# Fitting a minibinder to an FeS cluster biogenesis protein

A methionine lies along a strand of our target, an FeS cluster biogenesis domain-containing protein from an unclassified Chloroflexota bacterium. In the starting model, a 65-residue minibinder reached it from both a loop and a helix.

Target sequence: MTISIDNKTETLVTITDEALEQLKQILSEEEGTNLALRIFVQGSRAAMTLDDTEREGDVVMDFDGMRVLVDDESAPYLAGAVISYQNTLMERGFVIENANLPQSGGGCCGGSCGCGGH

Starting binder: SPPRFYFTVPEMREVYREIKEEDPELYRRAYRFARAFYRYLRRTDPELAREFEELYREMERDVNN

A model of the two together, with the target as the first chain:
């Protein structure tokens, strides 16, 4: 029978274990019911917010009990992204990495290759 | 190299400023995350908390004013 499977067959994003642990602890600092992490893309940048309300078109994910929401406008920019946490002296914070964005229009041998002409 | 989006303090500031202009309700939800993150960092990573504090205080003023 059909059912059982949600509207998504696999998660839109991946969250590393370290990042997930950090996010779960962060959410525990806020009181409220049904709190979720909402990931939002604005321009070429992404942001995280707290939200307790799903909207129509949201992609809904669950990572060990933590709900993650992505609206339908942001979803294409986040597909296949990996969320990790940088914990170095030089850079600390969350990082979203898109492991493979197609560059169908802008891709070329970059400036370094161009300098190789004779 | 694959593209990366960073949620470091400078990147969060730029994105949140754009959200403030376009969607004040979403900005309030972003403030809730920033407050939670700041409270968490104060316990776990005070050095990063100091870096984050200026952004958090700016957002607090915006939401309360």

That methionine is the target's M48. The binder laid a short strand beside target F94 to I96, its first helix near target R45, and its second across target I26 and L50. Every structure and binding outcome here was computed, and nothing was measured. Each variant was built on the best design so far, the parent, and all changes are to the binder.

## The second helix and its surroundings

A30->R with A36->S was predicted to be deleterious. Both sit in the second helix. A30 had only grazed target M48 and T49, whereas arginine pressed against target F40 and T49, and binder L26 lost its contact with that phenylalanine. Serine kept target I26 but let go of E30. Crowding by arginine is a plausible cause, though the pair cannot be separated.

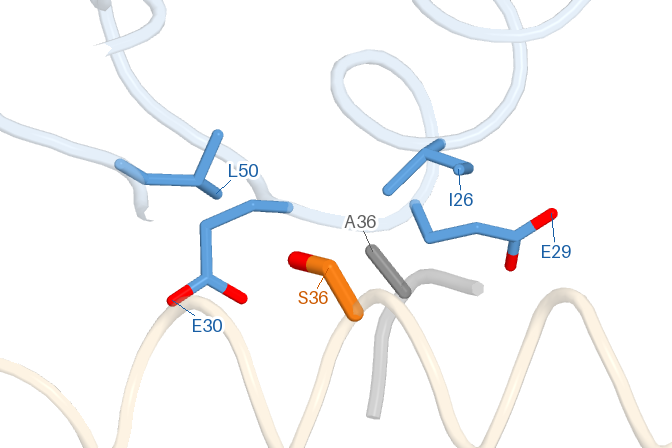
A36->S beside target I26, E29, E30 and L50, with the old side chain gray, the new one orange and target residues blue. These views use one predicted model apiece and draw its polar contacts as dashes; the text follows the consensus of the predictions, so the two can differ.

Predicted binding was unchanged by A36->L with L48->I. The larger leucine traded target I26 for E29 and L50 while keeping E30. In the third helix, isoleucine held target R92 and added N87. Backbone hydrogen bonds to target L50 and N98 disappeared, perhaps offsetting the new packing.

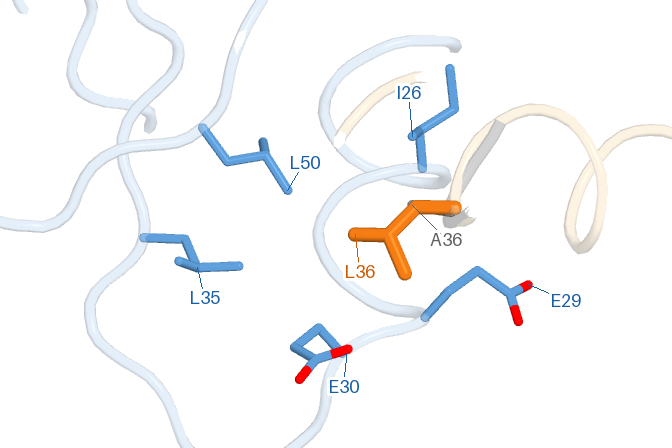
A36->L among target I26, E29, E30 and L50.

The pairing of P3->R and Y40->E was predicted to be neutral. Arginine kept the N-terminal loop's backbone bond to target N98. Glutamate gave up tyrosine's hydrogen bonds to target Q22 and Q25 and put a negative charge near E29. The contacts do not explain why this was tolerated.

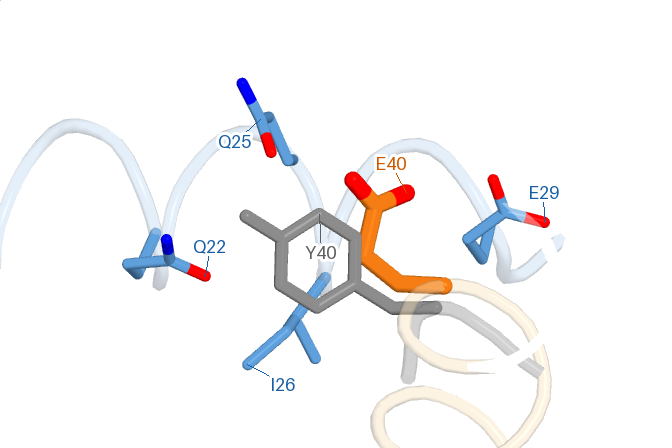
Y40->E facing target Q22, Q25, I26 and E29.

## The strand, its loops and the helix contacts

F7->W with E11->W left predicted affinity about the same. Just past the binder's strand, W7 kept target A47, M48 and the backbone bond to F94, but lost A46 and I96. In the first helix, W11 replaced a salt bridge to target R45 with packing against it. Extra bulk brought no evident advantage.

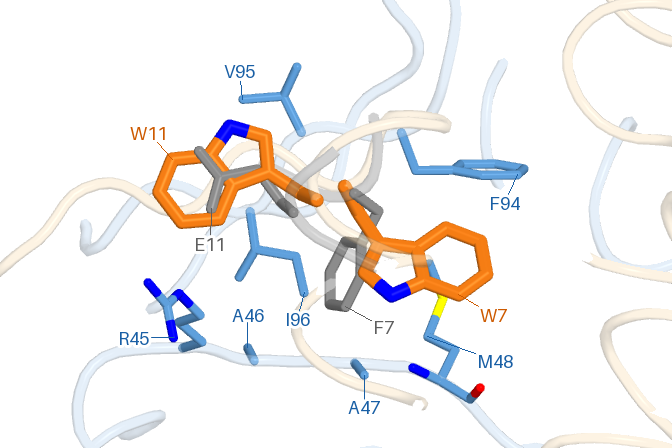
F7->W and E11->W near target R45, A47, M48 and F94.

With F5->L and F33->P, predicted affinity was far lower. The binder shifted, and L5 on the strand retained only target A46 and the backbone bond to I96. F33 had reached from the second helix into a largely hydrophobic pocket of target L23, I26, L37, M48, T49 and L50; proline met only T49. Proline also disrupts helices, making it the likelier culprit.

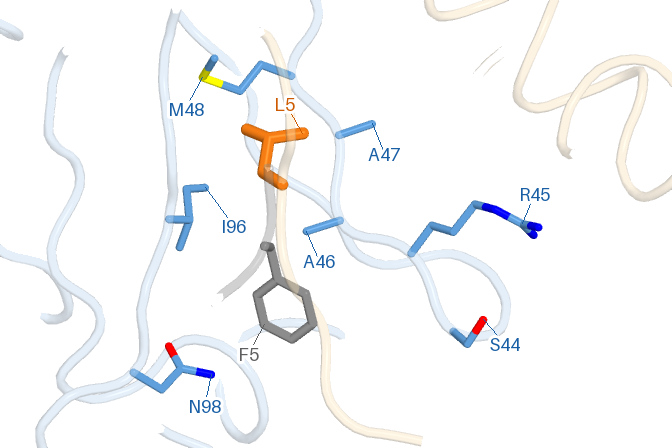
F5->L near target S44, R45, A46 and I96.

P2->H plus E22->T was neutral in the predictions. Near the N-terminus, histidine exchanged target E97 for N98 and stayed against A99. In the first helix, threonine preserved the hydrogen bond to target Q42, suggesting that this polar contact needs no charge.

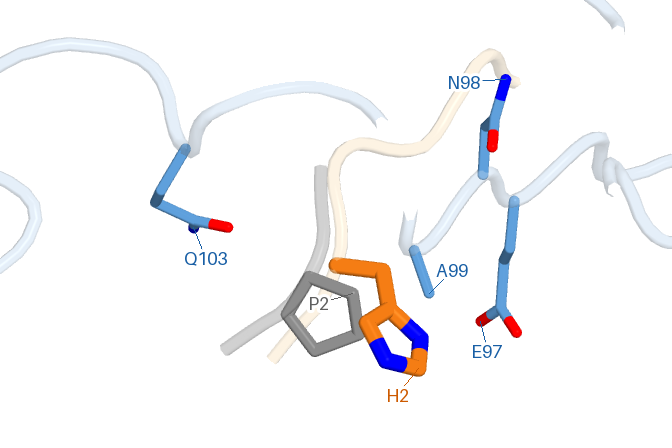
P2->H alongside target E97, N98 and A99.

F33->A with R35->Y was predicted to be strongly deleterious. No reliable placement of the binder emerged, so the new contacts are unknown. Alanine is too short to fill the F33 pocket, and tyrosine cannot reproduce R35's salt bridge to target E30. Since alanine suits helices, lost packing may matter here even without a helix break.

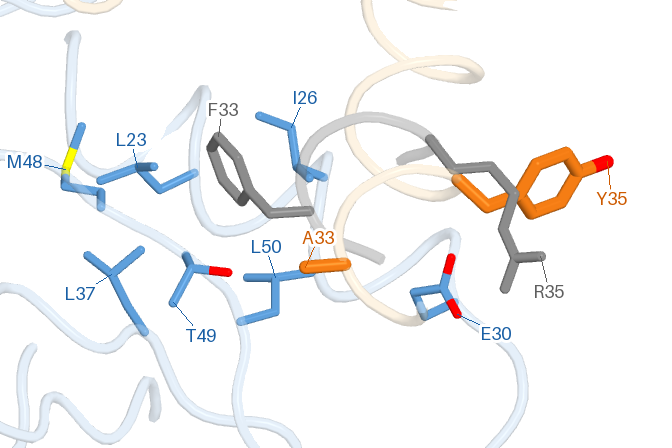
F33->A and R35->Y with target L23, I26, E30, L37, M48 and L50.

Y6->N and A36->G together made little difference to predicted binding. On the strand, asparagine only brushed target V95, where tyrosine had packed, and glycine scarcely reached target I26 and E30. Neither original contact appeared essential.

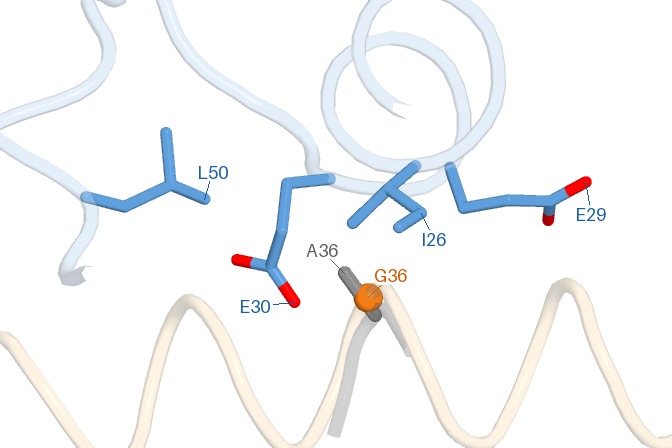
A36->G opposite target I26, E29 and E30.

Predicted affinity held steady for F5->L with V15->I. Leucine kept the backbone bond to target I96 and touched A46 and L101. In the first helix, isoleucine added target Q42 and A47 to valine's contact with R45. Tolerance of L5 here pointed further toward F33->P as the earlier problem.

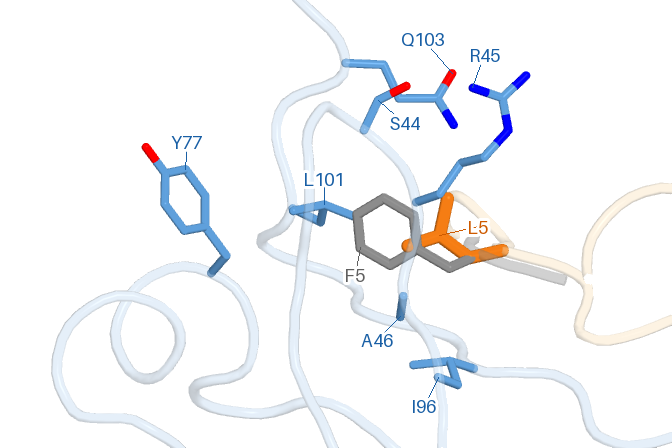
F5->L near target A46, I96 and L101.

## The hydrophobic pocket and the charged rim

Predicted binding was reduced by F33->L with D45->L. L33 retained target M48, T49 and L50 but no longer reached L23, I26 or L37. In the loop after the second helix, L45 still touched target R92 but could not form aspartate's salt bridge. Either loss could contribute, although every smaller residue tried at position 33 had accompanied a decline.

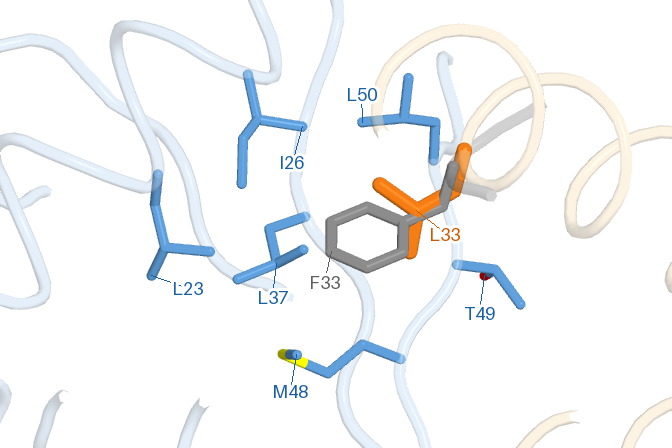
F33->L amid target L23, I26, L37, M48, T49 and L50.

R29->K with L48->I was predicted to be neutral. Lysine preserved the second helix's salt bridge to target D51 and backbone bond to L50, while isoleucine stayed against target R92. Both conservative changes seemed to do the old jobs.

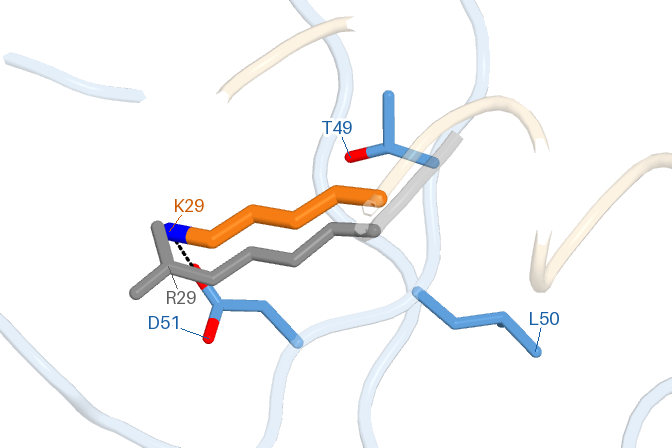
R29->K beside target T49, L50 and D51.

For F5->R with F7->V, predicted binding was essentially unchanged. Both phenylalanines had packed broadly and made backbone bonds, to target I96 and F94 respectively. Their replacements made only glancing contact with that strand. Such a loss looks costly, and the contacts leave the result unexplained.

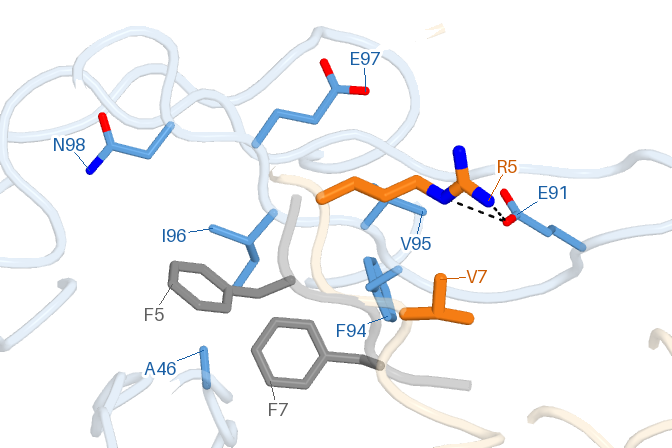
F5->R and F7->V along target F94, V95 and I96.

L26->V and R32->M, both in the second helix, were together predicted to be neutral. Valine still rested on target F40. Methionine kept target L50 but surrendered arginine's salt bridge to E30, perhaps tolerably because binder R35 also paired with that glutamate.

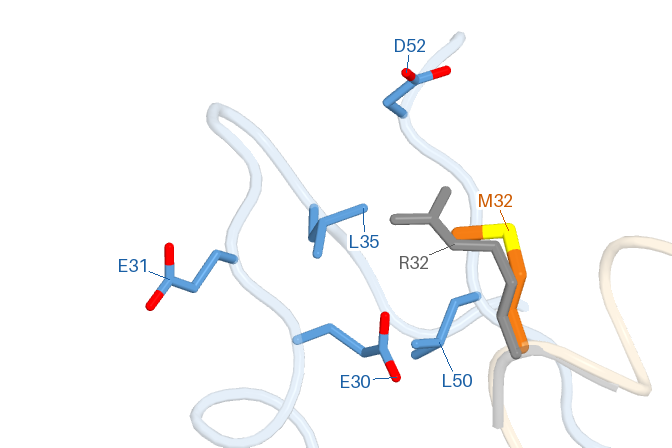
R32->M near target E30, L35 and L50.

## The polar edges

Predicted affinity was higher with Y6->H and L26->R. Histidine kept target V95, added E91 and hydrogen-bonded to the backbone of R92, while binder R4 gained a salt bridge to target E91. R26 stayed on target F40, though near the like-charged R38. Better polar pairing along the strand may explain the gain, but neither change was tested alone. This variant became the parent.

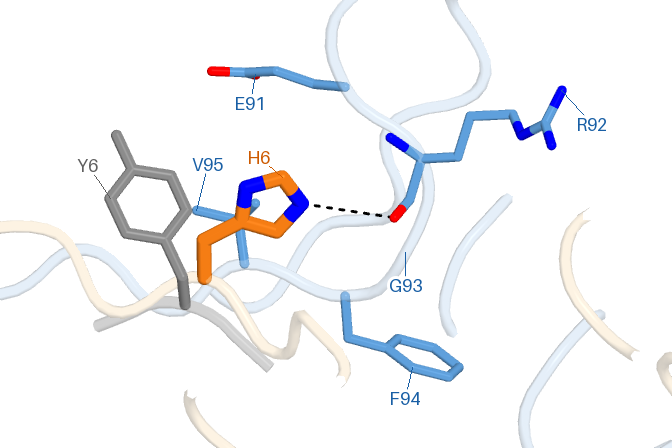
Y6->H beside target E91, R92 and V95.

P3->N with Y16->F was predicted to be beneficial. Asparagine kept the backbone bond to target N98 and added hydrogen bonds to Q103 and the backbone of L101, which proline's side chain cannot make. In the first helix, phenylalanine grazed target M48 just as tyrosine had in the parent, so N3 offers the more visible explanation. Both changes were carried forward.

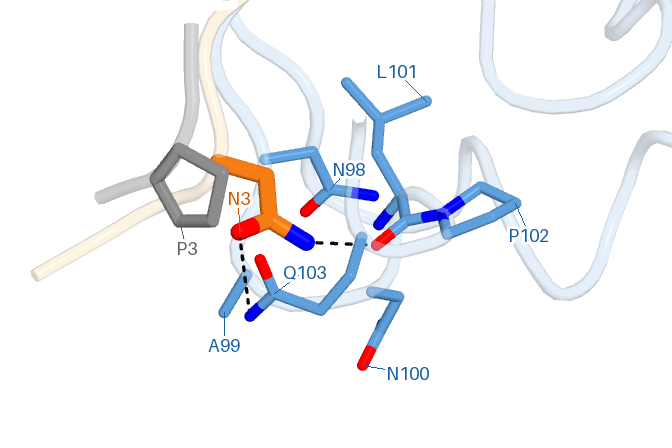
P3->N near target N98, L101 and Q103.

A30->G with Y40->H improved predicted binding. Histidine hydrogen-bonded to target Q22 and Q25, where the parent's tyrosine had bonded only to Q22, and still packed on I26. Glycine lightly touched target M48 and T49, and binder F16 settled against target A47 and T49. Extra room at position 30 would fit the earlier setback with arginine, though histidine may contribute too. Both changes were kept.

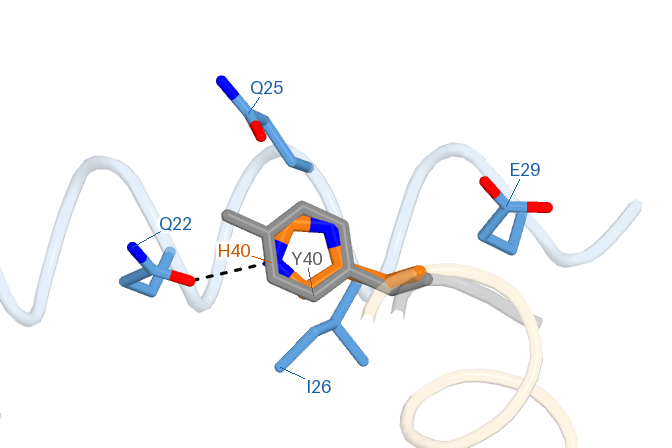
Y40->H facing target Q22, Q25 and I26.

## What this target wants

The best design combined P3->N, Y6->H, Y16->F, L26->R, A30->G and Y40->H. Its predicted binding was greatly improved over the start, with a confidently modelled interface.

Final binder: SPNRFHFTVPEMREVFREIKEEDPERYRRGYRFARAFYRHLRRTDPELAREFEELYREMERDVNN

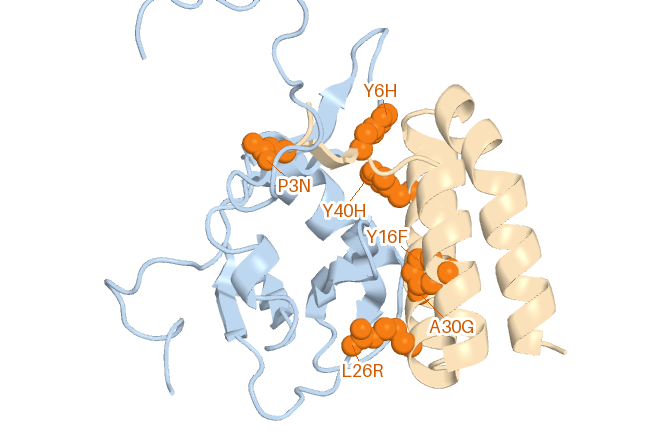
The final complex, with the target pale blue, the binder pale orange and side chains that differ from the start as orange spheres.

Above all, the predictions favored phenylalanine at binder position 33, spanning the pocket between target I26 and M48. They also favored a small residue at 30 and hydrogen-bonding side chains at the edges: histidines at 6 and 40, and asparagine at 3, although its extra bonds did not persist in the final model. F16 and R26 came with gains, and R26 ultimately paired with target D71.

Binder positions 3, 5 and 7 supplied backbone bonds to the target's strand, while the side chains at 5, 7 and 36 tolerated considerable variation. Around the rim, the best model kept positive charges at 29 and 35 facing target D51 and E30, and D45 facing target R92. The predictions argued against shrinking F33, placing proline there or crowding position 30, though each inference came from paired changes.